# Fitting a nanobody to a methionine-rich site on an RNA methyltransferase

This site poses a problem of mixed chemistry. Methionines, aromatic rings and glycines form a largely nonpolar surface, with arginines and lysines close by. A binder has to cover the oily part while accommodating those charges.

The target is an RNA methyltransferase from Bacteroidota, possibly a single domain of it: MAYDEFLADRARRYLNQKSVCFTEKKMIGGLCFMVNDKMCFGMHIDKNTDSSLLMARIGIDKYEEALTKPHCSEMNFTGRSMKGYVFVSAEGIDTDKELEFWLQLCLDYNPLAKKSKKRIPKKK

The starting nanobody is: QVQLQESGGGLVQPGGSLRLSCAASGDYFAILIMGWYRQSPGKQRELVATIDFGGRVRHVYSVKGRFTISRENAKNAWYLQMNSLKPEDTGVYYCHAILIFFQESWGQGTQVTVSS

Every structure and outcome here is computed, and none has been confirmed by experiment. Numbering runs sequentially along each chain, without an antibody scheme. Each step mutates the best design so far, the incumbent, and is compared with it. Target residues are always identified as such; all others belong to the nanobody.

## The CDR2 edge and the CDR3 tip

Step 1 is Arg56Ile/Arg58Asp. Arg56 lies against target Lys83, despite their like charges, and its backbone hydrogen-bonds to target Arg80, which Arg58 also touches. Checked in silico, the pair looks like a major downgrade. No reliable complex emerges, so the cause is uncertain, though shorter side chains may lose useful contact.

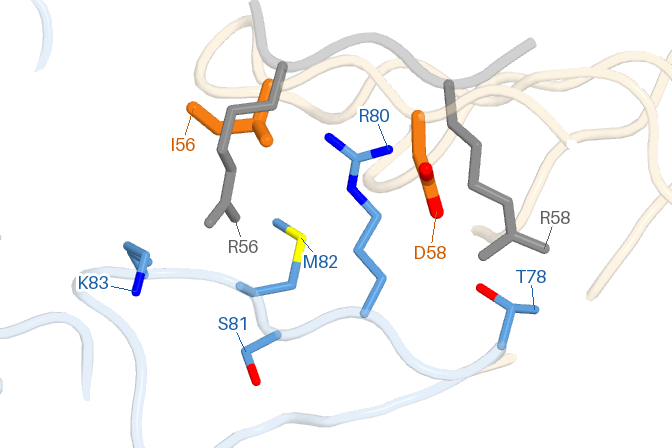
Arg56Ile/Arg58Asp near target Arg80 and Lys83, with old side chains in gray, new ones in orange and target residues in blue. These views use one predicted model apiece and draw its polar contacts as dashes; some don't hold up in repeat predictions, and the text doesn't count them.

Step 2 is Asp52Glu/Ile100Lys. Asp52 touches target Arg80, and Ile100 rests on target Met27 and Met55. As a result of these mutations, predicted affinity falls sharply. The model finds no convincing placement. One plausible reason is the cost of stripping water from a lysine among methionines.

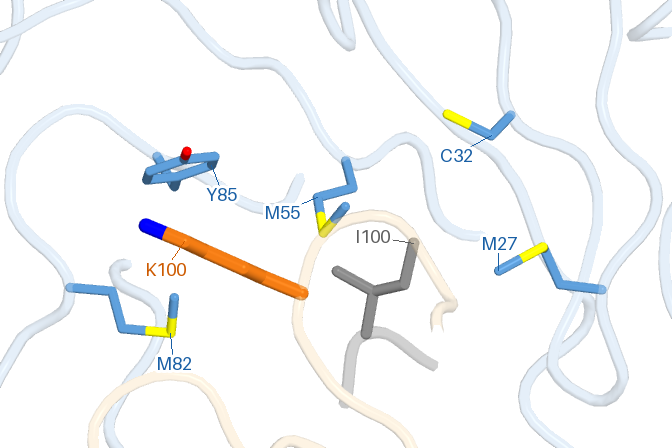
Ile100Lys near target Met27, Cys32 and Met55.

Step 3 is Asp27Ser/Phe101Tyr. Asp27, in CDR1, forms a salt bridge with target Lys25. Phe101 sits in a pocket lined by target Met27, Gly29 through Cys32, Gly42 through His44, and Met55. Put simply, the variant is expected to stick far less tightly. Its position is unresolved, and either the lost acid or the added hydroxyl could be responsible.

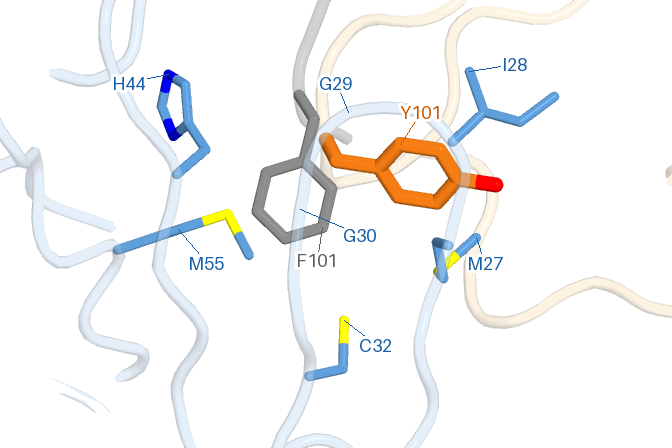
Phe101Tyr, overlaid on the incumbent's pose, near target Gly29, Gly30 and His44.

Step 4 is Thr50Ala/Arg58His/Phe101Ile. Thr50 hydrogen-bonds to target Arg80, Arg58 leans on that same residue, and Phe101 occupies its pocket. The modelled variant binds much less readily, again without a dependable pose. Alanine cannot replace threonine's hydroxyl, and a branched side chain may suit the pocket less than a flat ring. The starting design remains the incumbent.

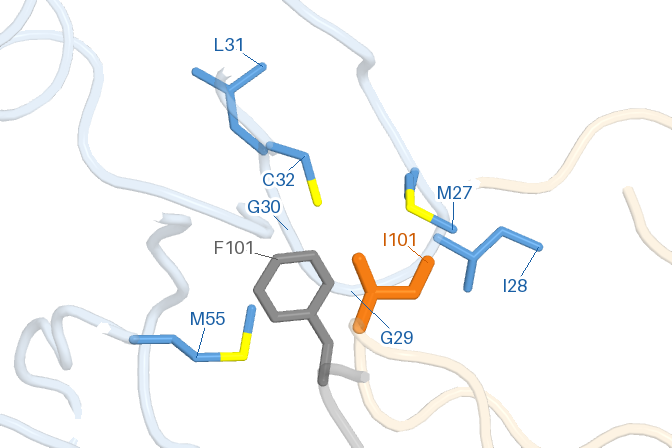
Phe101Ile, overlaid on the incumbent's pose, near target Met27, Gly30 and Met55.

## CDR2 and the basic rim

Step 5 is Gly54Glu/Phe102Gly. Gly54 has no consistent partner, while Phe102 touches target Phe77 and Phe87. In silico this looks like an upgrade, and it becomes the incumbent. Glu54 forms a salt bridge with target Arg57 and hydrogen-bonds to target Tyr85, while its backbone bonds to target Lys114. Gly102 only grazes target Phe77, and Ile100 gains target Met39. The new polar network is an attractive explanation, but glycine may also help CDR3 settle.

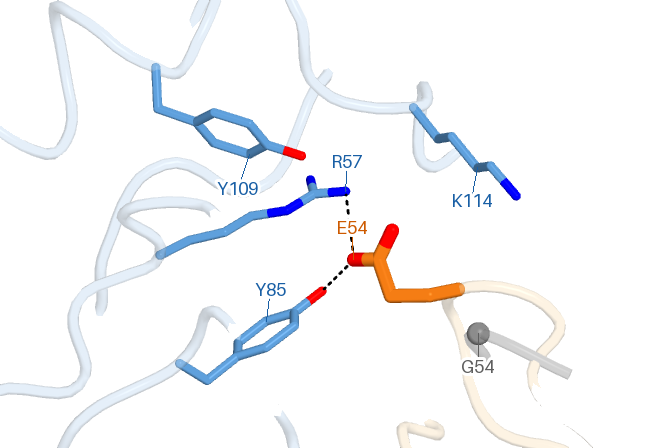
Gly54Glu near target Arg57, Tyr85 and Lys114.

Step 6 is Tyr28Met/Asp52Leu/Phe101Leu. In this incumbent, Tyr28 makes no lasting contact, Asp52 touches target Met82, and Phe101 remains in its pocket. With these mutations, computed affinity drops steeply. No trustworthy arrangement is found. Losing the pocket's ring may contribute, but its share is unknown.

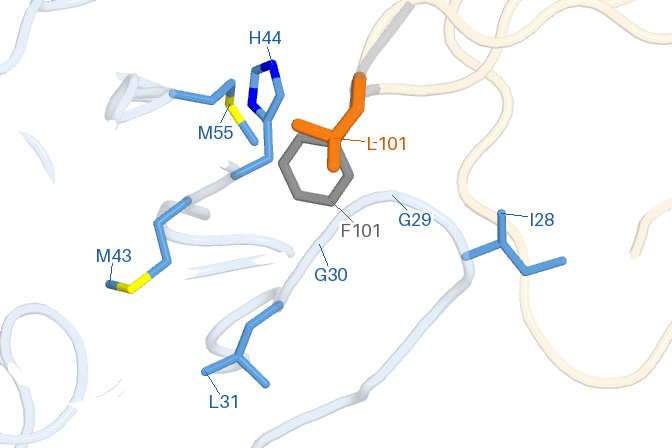
Phe101Leu, overlaid on the incumbent's pose, near target Gly30, Met43 and His44.

Step 7 is Arg56Trp/Phe101Ile. Arg56 now hydrogen-bonds to the backbone of target Lys83, and Phe101 lies against the pocket's glycines. Put simply, the predicted grip is far weaker. The nanobody docks differently, with Trp56 finding no stable partner and Ile101 moving to target Met75, Phe77, Met82 and Tyr85. This suggests that one or both original residues help fix the orientation.

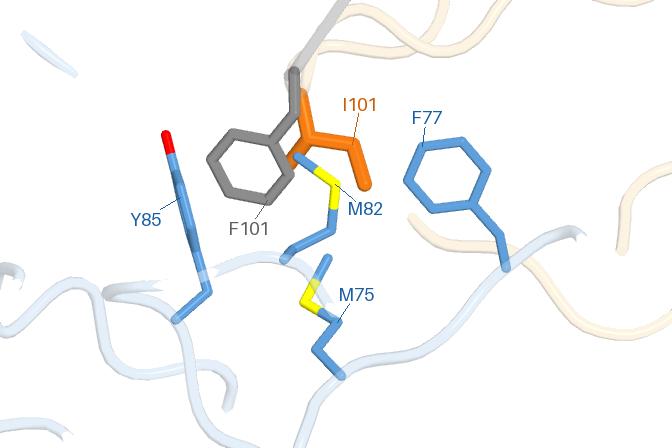
Phe101Ile near target Met75, Phe77, Met82 and Tyr85, with the incumbent superimposed on the variant's pose.

Step 8 is Phe53Tyr/Arg58Glu. Phe53 touches target Met39 and Ser116, while Arg58 puts its positive charge close to target Arg80. The variant is predicted to bind more readily, and both mutations carry forward. Tyr53 keeps target Met39 and reaches target Arg57. Glu58 still touches target Arg80, without a salt bridge. Relief of repulsion may help, although the downgrade in step 1, which included Asp58, shows that an acid here is no guarantee.

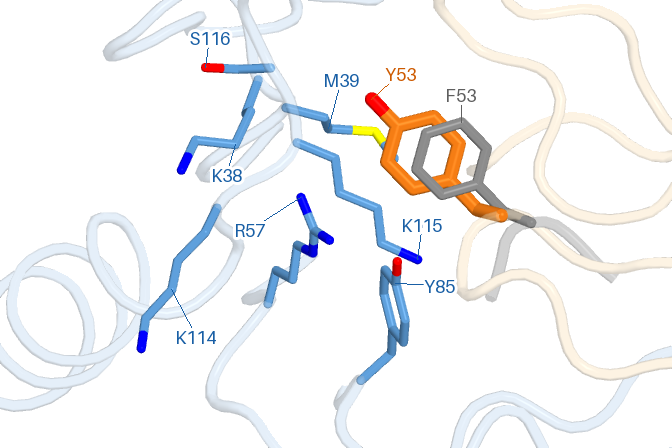
Phe53Tyr near target Met39, Arg57 and Ser116.

## The nonpolar face and its border

Step 9 is Tyr28Arg/Leu32Asp/Ile100Gln. Tyr28 is largely unengaged, Leu32 covers target Phe77 and Met82, and Ile100 covers target Met39 and Met55. The computed result is a large downgrade. Arg28 gains a backbone hydrogen bond with target Ile28, but Asp32 loses target Phe77, and Gln100 trades target Met39 for Cys32. Glu54's salt bridge also disappears. Polar groups at 32 and 100 probably pay for leaving water and get little back from this surface.

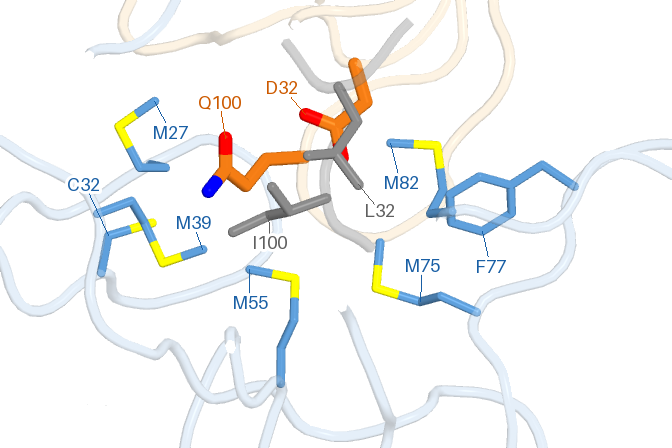
Ile100Gln and Leu32Asp near target Met39, Met55, Phe77 and Met82.

Step 10 is Asp52Tyr/Tyr53Phe/Phe101Tyr. Asp52 touches target Met82, Tyr53 spans target Met39 and Arg57, and Phe101 fills the pocket. As a result of the three mutations, modelled affinity decreases. Tyr101 does fit, hydrogen-bonding to the backbone of target Leu31 and Met43. However, Tyr52 shifts to target Arg80, Phe53 loses target Arg57, and both Glu54's salt bridge and Arg56's bond to target Lys83 vanish. The disturbance of CDR2 may outweigh any gain in the pocket.

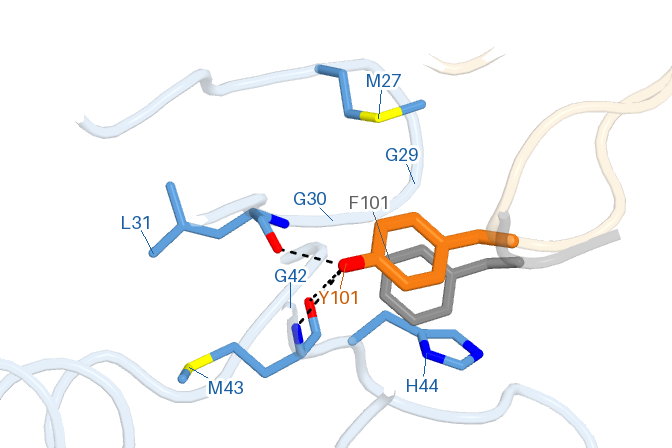
Phe101Tyr near target Gly30, Leu31, Met43 and His44.

Step 11 is Tyr28His/Tyr53Val/Phe101Leu. Tyr28 has no regular partner, Tyr53 meets target Met39 and Arg57, and Phe101 reaches target Gly42 and Met43 among others. Put simply, this version should stick less tightly, according to the prediction. His28 stays unengaged, and Val53 touches target Met39 and Tyr85. Leu101 contacts target Met27, Gly29 and His44 but misses Gly42 and Met43, suggesting an underfilled pocket.

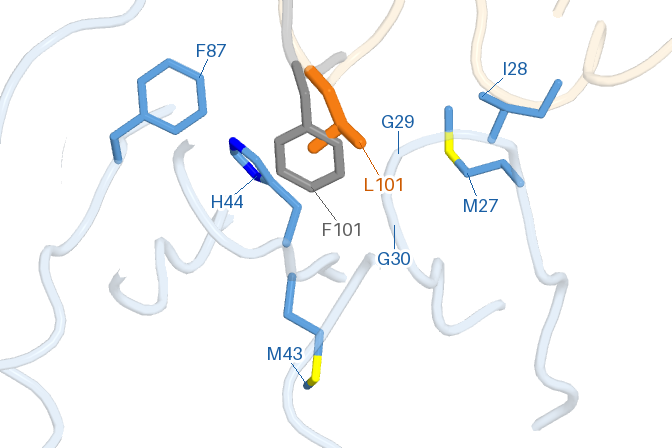
Phe101Leu near target Met27, Gly29, Met43 and His44.

Step 12 is Ile33Arg/Tyr53Lys/Gly102Ile. Ile33 rests on target Phe77 and Met82, Tyr53 adjoins target Met39 and Arg57, and Gly102 skims target Phe77. The variant is expected to bind far less readily, and the model cannot place it with confidence. Two new positive charges near nonpolar residues and target arginines are plausible culprits, as is added bulk at 102.

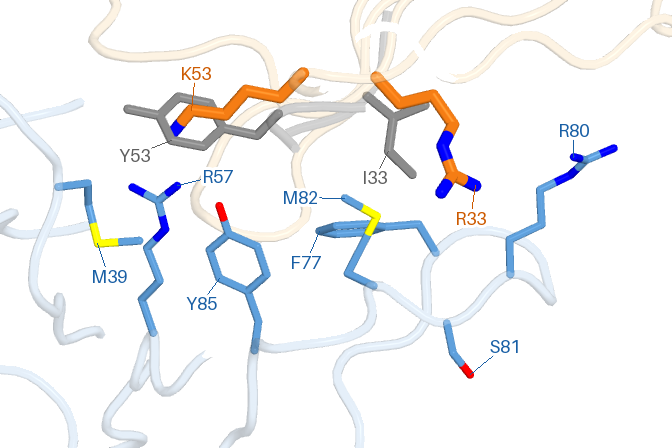
Ile33Arg and Tyr53Lys near target Met39, Arg57, Phe77 and Arg80.

Step 13 is Phe29Ile/Glu54Asp/Arg56Lys. Phe29 touches target Lys25, Glu54 bonds to target Arg57 and Tyr85, and Arg56 bonds to the backbone of target Lys83. Checked in silico, the set looks like a downgrade. Ile29 and Asp54 keep the same partners, while Lys56 loses the bond to target Lys83 and makes one through its backbone to target Arg80. Lysine may be a poor stand-in for arginine's broad hydrogen-bonding group, though the contacts do not settle the cause. The step 8 design is still the incumbent.

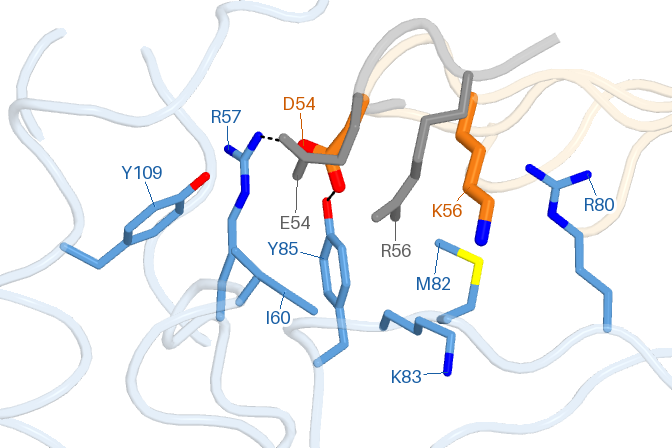
Glu54Asp and Arg56Lys near target Arg57, Arg80, Lys83 and Tyr85.

## Around the target's Met39 and Phe77

Step 14 is Leu32Val/Val57Tyr/Ile100Leu. Leu32 touches target Phe77 and Met82, Val57 has no steady partner, and Ile100 touches target Met39 and Met55. With these mutations, predicted affinity increases, giving a new incumbent. Val32 retains both contacts, Tyr57 brushes target Arg80, and Leu100 adds target Cys32. Reshaping the side chains at 32 and 100 while keeping them nonpolar may improve the fit.

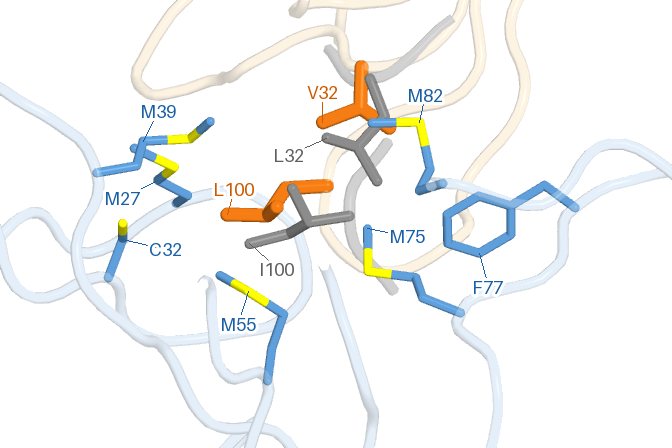
Ile100Leu and Leu32Val near target Cys32, Met39, Met55 and Phe77.

Step 15 is Ala30Ile/Met34Val/Ile98Val. Ala30 touches target Met27, Met34 makes no persistent contact, and Ile98 touches target Phe77 and Thr78. Put simply, the modelled nanobody sticks more tightly, and all three mutations are kept. Ile30 offers target Met27 a larger nonpolar surface, Val98 retains only target Phe77, and Val34 remains unengaged. Glu58 now forms a salt bridge with target Arg80, so part of the benefit may come from a subtle repositioning.

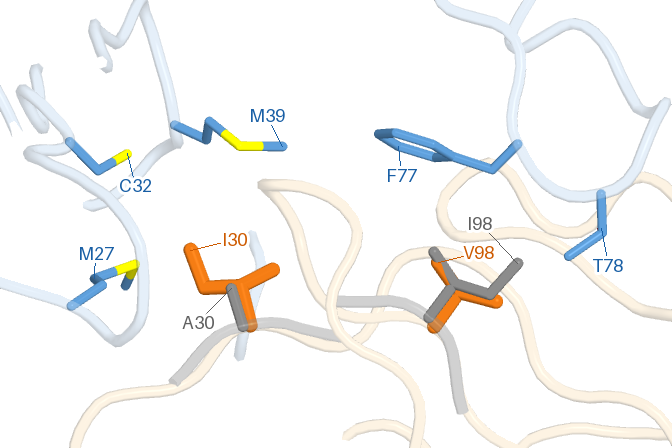
Ala30Ile and Ile98Val near target Met27, Phe77 and Thr78.

Step 16 is Tyr53Ser/Leu100Phe. Tyr53 now lies against target Met39 and Ser116, and Leu100 against target Cys32, Met39 and Met55. The variant is predicted to bind much less readily. Ser53 makes only glancing contact with target Met82 and Tyr85. Phe100 keeps leucine's partners and adds target Tyr85, but Glu58's salt bridge is lost. A gap at 53, crowding at 100, or both could explain the decline.

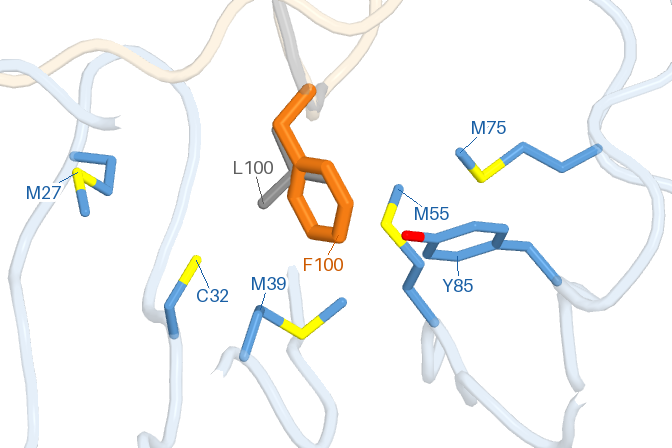
Leu100Phe near target Cys32, Met39, Met55 and Tyr85.

Step 17 is Tyr53Trp/Gly102Ser. Tyr53 touches target Met39 and Ser116, and Gly102 just reaches target Phe77. In silico, this looks like a severe downgrade. Trp53 contacts target Met39, Met75 and Tyr85, while Leu100 loses target Cys32 and Met39. The larger ring may displace its neighbor. Ser102 makes the same faint contact as glycine, though it could restrict the loop.

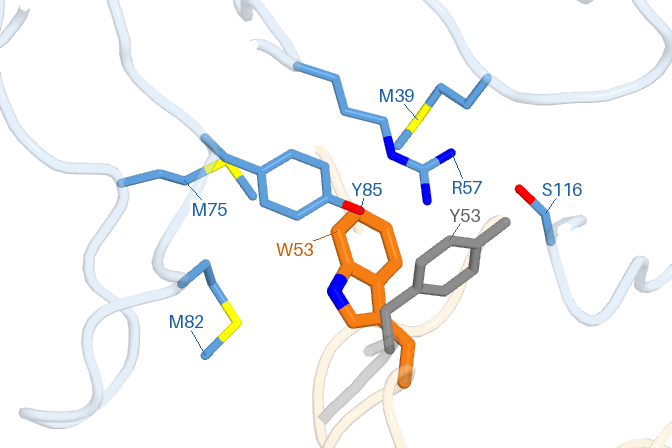
Tyr53Trp near target Met39, Met75 and Tyr85.

## The whole interface

The best design combines the mutations from steps 5, 8, 14 and 15. It has a confidently modelled interface and is predicted to bind far better than the start.

Its sequence is: QVQLQESGGGLVQPGGSLRLSCAASGDYFIIVIVGWYRQSPGKQRELVATIDYEGRYEHVYSVKGRFTISRENAKNAWYLQMNSLKPEDTGVYYCHAVLLFGQESWGQGTQVTVSS

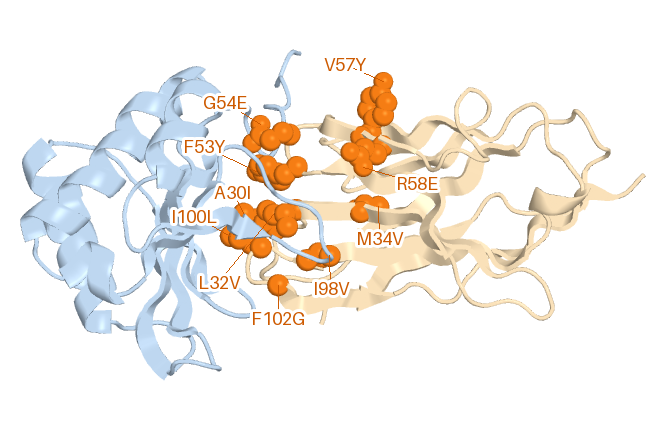
The final complex, with the target in pale blue, the nanobody in pale orange and side chains that differ from the start as orange spheres.

Because mutations always arrive in groups, each single-position preference is an inference. The predictions favor a nonpolar center, with Phe101 in the glycine-lined pocket and Leu100 against target Cys32, Met39 and Met55. Val32, Ile33 and Val98 cover target Phe77, and Ile30 meets target Met27. Position 53 appears to suit a single aromatic ring, with tyrosine preferred, and position 102 a glycine.

At the rim, the predictions favor Glu54 facing target Arg57 and Tyr85, Glu58 and Thr50 facing target Arg80, and Arg56 bonding to the backbone of target Lys83. They count against charged or polar side chains at 32, 33 and 100, aliphatic replacements at 101, and much smaller, larger or positive residues at 53. The favored nanobody covers the methionines with hydrocarbon and keeps its salt bridges at the edge.